# Reading a nanobody interface on guanylate cyclase

The target is a guanylate cyclase, or one domain of it. Its binding site is mostly helical, with hydrophobic side chains flanked by charged ones and a few loop residues.

Target sequence: MKGLIFTEFMELVEREFGLEVLDTILDEAGDSGIYTSVGSYDHKALVKLIVTLSKKTDIPSEQLQEVFGQSVFITLYKSMPDNAELNQCASSFQFIRHVEDYIHLEVKKLYPDAKPPSFDFISETQTEMVFDYKSARCMSHVCLGLIKGCAEHFNESVNIATQSQTTNHDHVRFTLTLGS

Starting nanobody (VHH) sequence: QVQLQESGGGLVQAGGSLRLSCTTSGFIEELNVASWFRQAPGEEREFVGEIFRALGITKYADSVKGRFTISRDNAKNTFYLQMNSLKTEDTAVYYCARKRRPDAPPDDLRYSDPWGQGTQVTVSS

A model of the two together, with the target as the first chain:
Amino acid sequence: MKGLIFTEFMELVEREFGLEVLDTILDEAGDSGIYTSVGSYDHKALVKLIVTLSKKTDIPSEQLQEVFGQSVFITLYKSMPDNAELNQCASSFQFIRHVEDYIHLEVKKLYPDAKPPSFDFISETQTEMVFDYKSARCMSHVCLGLIKGCAEHFNESVNIATQSQTTNHDHVRFTLTLGS
Amino acid sequence: QVQLQESGGGLVQAGGSLRLSCTTSGFIEELNVASWFRQAPGEEREFVGEIFRALGITKYADSVKGRFTISRDNAKNTFYLQMNSLKTEDTAVYYCARKRRPDAPPDDLRYSDPWGQGTQVTVSS
């Protein structure tokens, strides 16, 4: 997980909850708060910060994951390498299809034995997309937020339904419906 | 300093609906969390609900959960309180306020300022 994501999370916490809350959650999580944008860090460190913030604010961790994913989308979008298929997408559905291919290829180039998060596309019409999200990281609510941020970027109204296919939430079905 | 002004109060029959607005102006960067309170005659101000301006996260008092919905329109710098299934005990002056400490308990009025002027809601039987 890029250090950029951790920096964005800490900036969101400071902006929305204040520096005192940020310092408290870093201390309670045992997190130094030192991240470089290009560095690579364990996703479990982010999960721990989110859970700690959830306890401090009495906001469900799933909701914090979702709002963070939504707020960070544009930063991640701008941080992506120049890619003609991604840059020419005109809709969220196009982007979701191409970003999965891009992420899978790039991760495999650097880490041939890696198991990146993946989308198994089940169906697509002009107004509905159904896919299964699979990840050992179990961050489906961040994925939900990223899809909402994607829809905002393309100026689309998208209704999103999720259903976990397993008890540990490592396999979640997403149903995306375009609104009018 | 941020300024808040409520509108949309009035008389409504029990079971009816009403939408209140809280228009914000001035230094709105100081307003991270907007809260709705209400005050019946002779009573203390009671928390109704709150919303994070940027995040859209909402919290509600148990007495209104499922009946009231808070939303925002950041382009208009306005917060809304949609009140459905109104009861006579919902009769009160409704206030919006800035919550200065987002992590403070909802009913801790020490961290709620500034306040709007209030708008009267009257629910008849």

Numbering is sequential along each chain and follows no antibody scheme. The site draws on two stretches of the target, Leu12 to Val21 and Lys56 to Val67. All structures and binding outcomes here are computed predictions, not measurements. Each round makes one mutation in the running best, initially the starting nanobody.

## Round 1: I57T

Binder Ile57, in CDR2, rests against target Ile59, Gln63 and Val67. Is I57T predicted to enhance affinity, reduce it or leave it unchanged?

Predicted affinity falls sharply, and the starting design stays. The variant cannot be placed reliably on the target. Threonine is probably too small and polar for this largely hydrophobic patch.

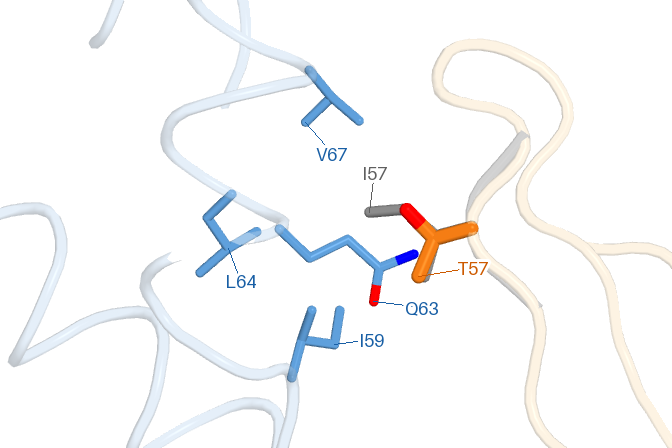
I57T laid onto the starting pose near target Ile59, Gln63 and Val67, with the old side chain gray, the new one orange and target residues blue. Throughout, dashed lines are the polar contacts of just the one model drawn; the text follows the consensus of the predictions, so the two can differ.

## Round 2: N32Q

Binder Asn32, in CDR1, hydrogen-bonds to the backbone of target Arg15. What does N32Q do to target engagement?

Engagement is predicted to strengthen, and N32Q is carried forward. Gln32 loses the hydrogen bond and only grazes target Arg15 and Glu16, so the contacts do not readily explain the gain.

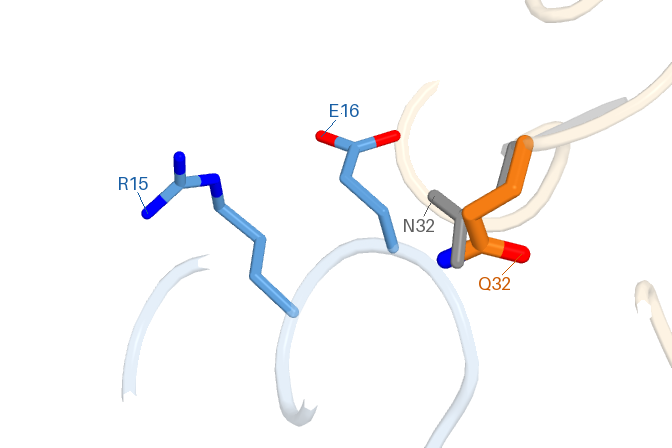
N32Q beside target Arg15 and Glu16.

## Round 3: F52W

Binder Phe52, in CDR2, lies against target Phe17 and Ile59. Is the F52W variant expected to bind worse?

Yes, far worse in the prediction, so Phe52 stays. No dependable bound arrangement emerges, perhaps because tryptophan's double ring is too bulky for the space.

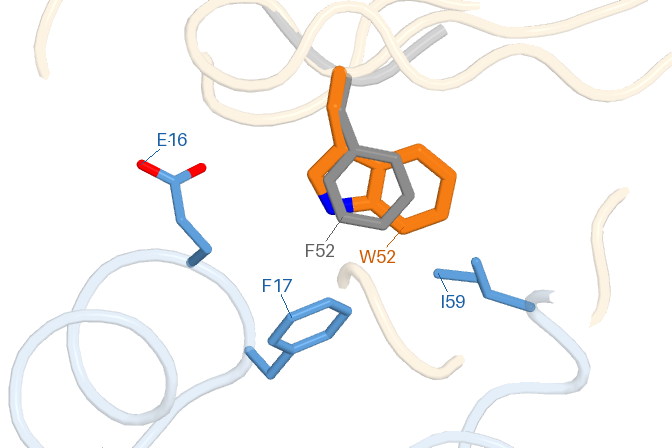
F52W with target Glu16, Phe17 and Ile59.

## Round 4: L55F

Binder Leu55, in CDR2, nestles against target Glu16, Phe17 and Val67. Is the L55F variant a stronger predicted binder than the running best?

No, it is predicted to be much weaker and is dropped. Its position on the target is uncertain. A rigid aromatic ring may not fit where leucine does.

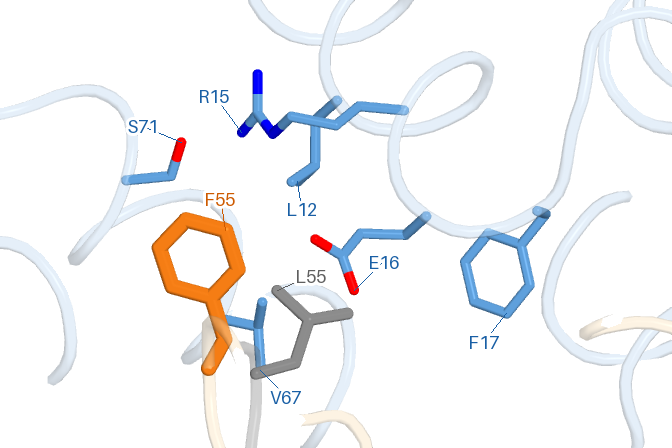
L55F among target Leu12, Glu16, Phe17 and Val67.

## Round 5: L55I

L55I keeps the size of the binder side chain that meets target Glu16, Phe17 and Val67, but moves its branch point. Would you expect a firmer hold than the running best has?

No, the modelled hold is less firm, and Leu55 stays. Ile55 keeps target Glu16 and Val67 but loses Phe17, while binder Gln32 gains a hydrogen bond to the target's Arg15 backbone. Together with L55F, this suggests that shape matters here as well as hydrophobicity.

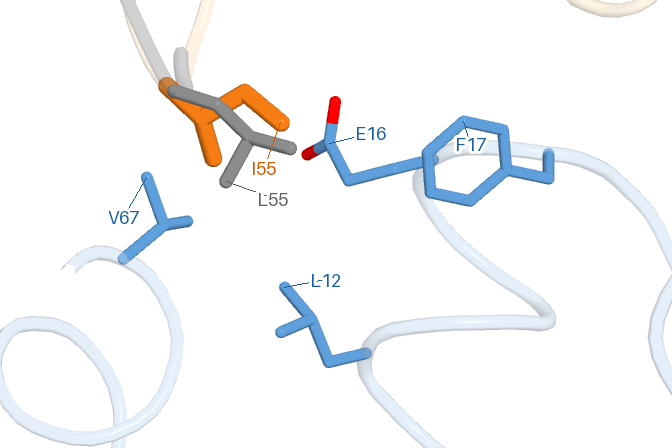
L55I near target Glu16, Phe17 and Val67.

## Round 6: D103W

Binder Asp103, in CDR3, touches target Val21 and forms a salt bridge with target Lys56. Would you class D103W as affinity-enhancing, affinity-reducing or neutral in the prediction?

It is computed to be strongly affinity-reducing and is set aside, with no trustworthy pose. Tryptophan cannot pair with lysine as a carboxylate does, and its bulk may add to the cost.

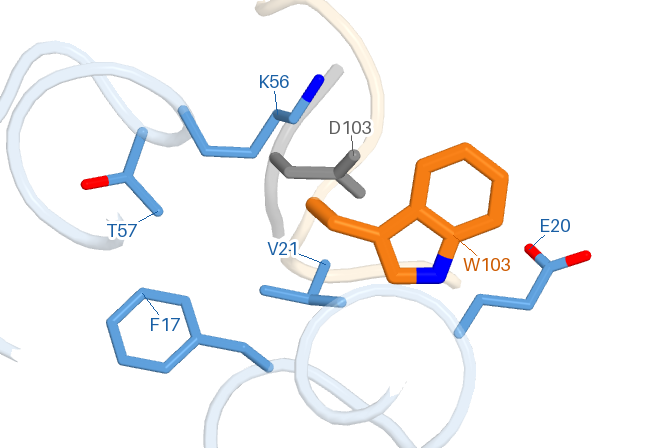
D103W with target Val21 and Lys56.

## Round 7: K59R

Binder Lys59, in CDR2, hydrogen-bonds to the backbone of target Thr57 and leans on target Ile59. What consequence do you predict for engagement with K59R?

Predicted engagement is weaker, so Lys59 remains. Arg59 preserves the charge and hydrogen bond but loses the contact with target Ile59. Its broad, flat tip may fit this spot less well.

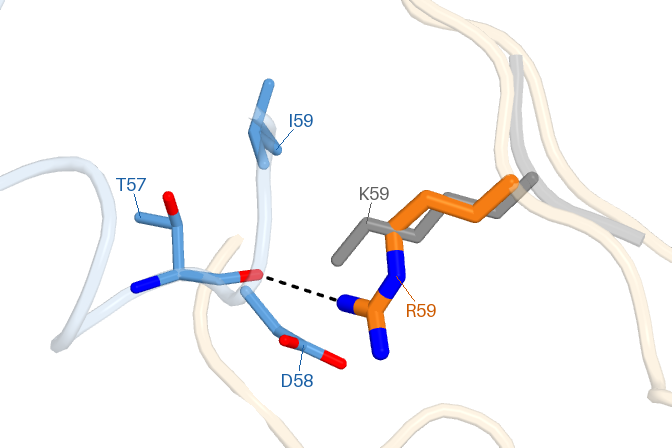
K59R beside target Thr57, Asp58 and Ile59.

## Round 8: I57V

I57V trims one carbon from the binder side chain touching target Ile59, Gln63 and Val67. Will predicted binding be worse?

Yes, it is predicted to be far worse, and Ile57 is retained. No reliable complex emerges. Since valine is nonpolar, lost reach probably matters here even without threonine's polarity.

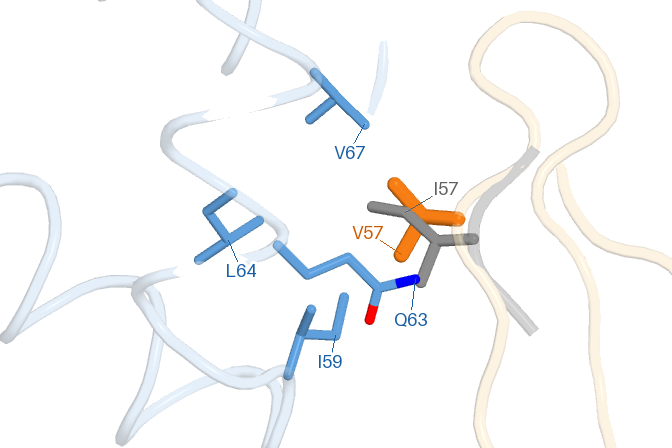
I57V with target Ile59, Gln63, Leu64 and Val67.

## Round 9: P102V

Binder Pro102, in CDR3, sits against target Phe17. Does P102V make a stronger predicted binder than the running best?

No, computed binding is much weaker, so Pro102 stays. The variant's contacts cannot be assigned with confidence. Proline's ring may both fit the aromatic surface and hold CDR3 in shape.

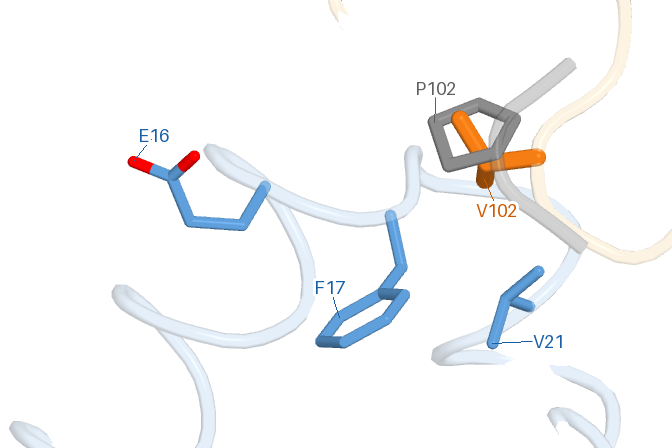
P102V near target Glu16, Phe17 and Val21.

## Round 10: A54N

Binder Ala54, in CDR2, only brushes target Glu16. Do you think A54N leaves the target more firmly bound in the model?

Yes, the predicted grip is firmer, and A54N joins N32Q in the running best. Asn54 lies against target Glu16 and hydrogen-bonds to it. The gain probably comes from an amide that reaches farther than alanine's methyl and offers a hydrogen-bond donor.

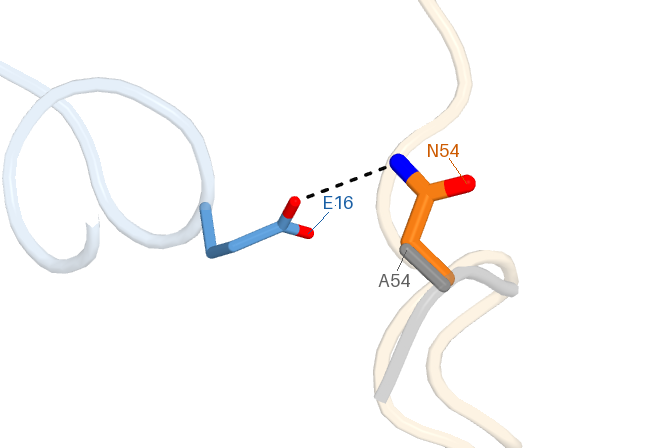
A54N beside target Glu16.

## Round 11: R101N

Binder Arg101, in CDR3, forms a salt bridge with target Glu20. Does R101N raise, lower or preserve predicted affinity?

It lowers predicted affinity and is not kept. Asn101 makes no lasting contact with the target, most likely because it lacks arginine's length and positive charge.

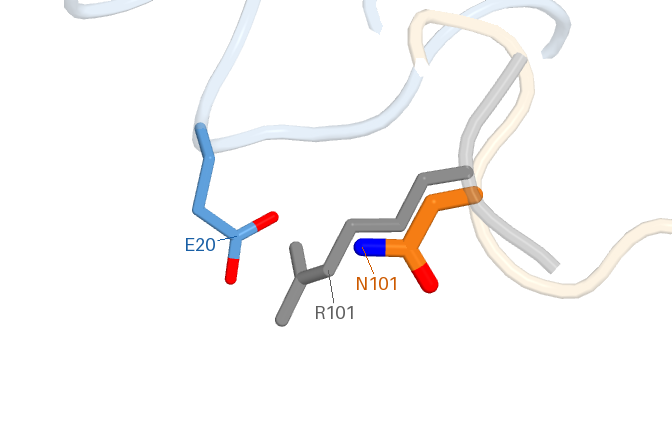
R101N with target Glu20.

## Round 12: I57V

Binder Ile57 still meets target Ile59, Gln63 and Val67, now with Asn54 in the same binder loop. How does I57V affect engagement in this setting?

Engagement is predicted to weaken, though less severely than in round 8, and Ile57 stays. Val57 touches target Ile59 and Gln63 but misses Val67, supporting the idea that isoleucine's extra carbon helps span the patch.

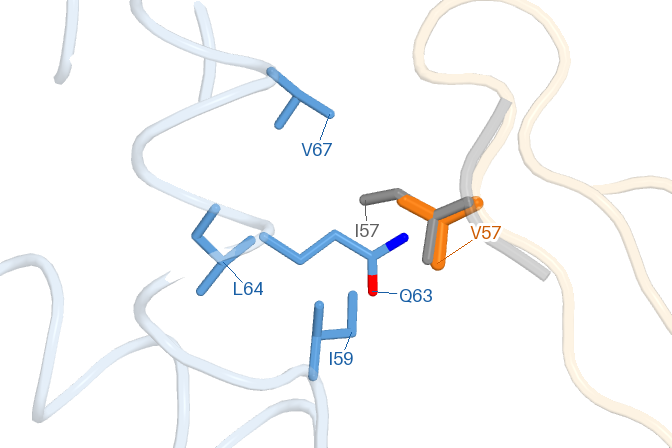
I57V near target Ile59, Gln63 and Val67.

## Round 13: F52V

F52V replaces the binder ring that contacts target Phe17 and Ile59 with a small branched side chain. Should we expect worse binding?

Yes, modelled binding is far worse, and the mutation is discarded. The variant finds no convincing placement. Valine is probably too short to cover the surface that phenylalanine does.

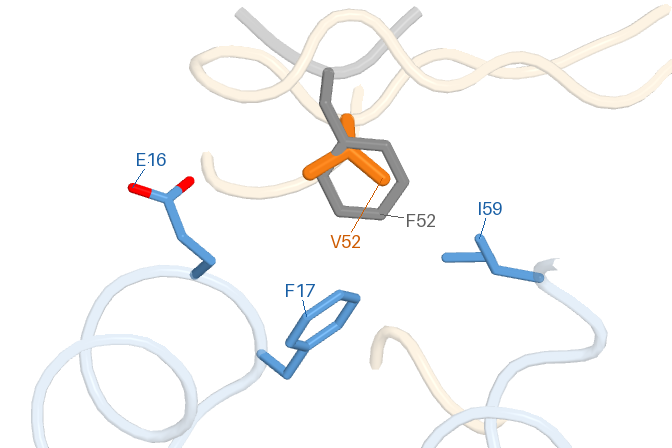
F52V with target Glu16, Phe17 and Ile59.

## Round 14: F52Y

F52Y adds a hydroxyl to the same binder ring, next to target Phe17 and Ile59. Is this variant predicted to bind more strongly than the running best?

No, its predicted binding is weaker, so Phe52 remains. Tyr52 touches the same target residues, leaving the loss unexplained by contacts alone. One possibility is the cost of placing a hydroxyl in nonpolar surroundings.

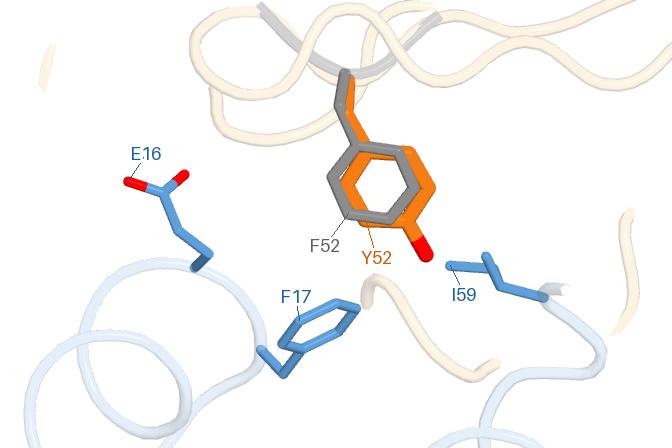
F52Y beside target Glu16, Phe17 and Ile59.

## Round 15: Q32R

In the running best, binder Gln32 now rests against target Glu16. Would you expect Q32R to hold the target more firmly?

Yes, the computed hold is firmer, and Q32R is kept. Arg32 maintains the Glu16 contact and hydrogen-bonds to the backbone of target Arg15. Greater reach may explain the progression from asparagine through glutamine to arginine, and positive charge may also suit the acidic neighbour.

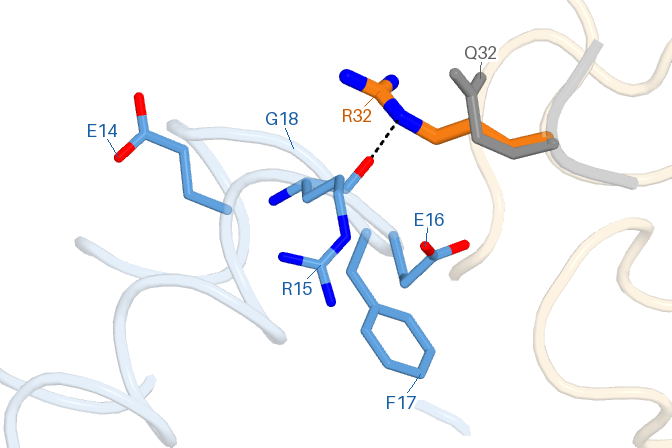
Q32R with target Glu14, Arg15, Glu16 and Phe17.

## The design with N32R/A54N

The best design overall carries N32R/A54N, with position 32 reached by way of glutamine. It is predicted to bind far better than the start, and its interface is modelled with confidence.

Final sequence: QVQLQESGGGLVQAGGSLRLSCTTSGFIEELRVASWFRQAPGEEREFVGEIFRNLGITKYADSVKGRFTISRDNAKNTFYLQMNSLKTEDTAVYYCARKRRPDAPPDDLRYSDPWGQGTQVTVSS

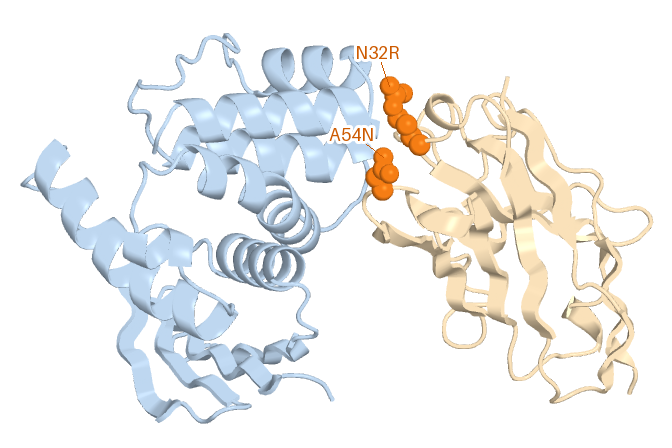
The whole complex, with the target pale blue, the binder pale orange and the N32R/A54N side chains as orange spheres.

## What this target wants from a binder

The predictions favor a closely fitted hydrophobic centre over target Phe17, Ile59 and Val67. The binder supplies it with a plain aromatic ring at Phe52, aliphatic side chains of the right shape and length at Leu55 and Ile57, and the compact ring of Pro102.

Around that centre, they favor complementary charges, with binder Arg101 facing target Glu20 and binder Asp103 facing target Lys56. Lysine is preferred to arginine at binder position 59, by the target's Thr57 backbone. The predicted gains lie at the polar edge formed by target Arg15 and Glu16, where binder Arg32 and Asn54 combine packing with hydrogen bonds.

The predictions argue against removing either salt bridge, and against enlarging, shortening, rebranching or adding a hydroxyl to the central side chains. Even mutations as conservative as L55I, I57V and F52Y cost predicted affinity.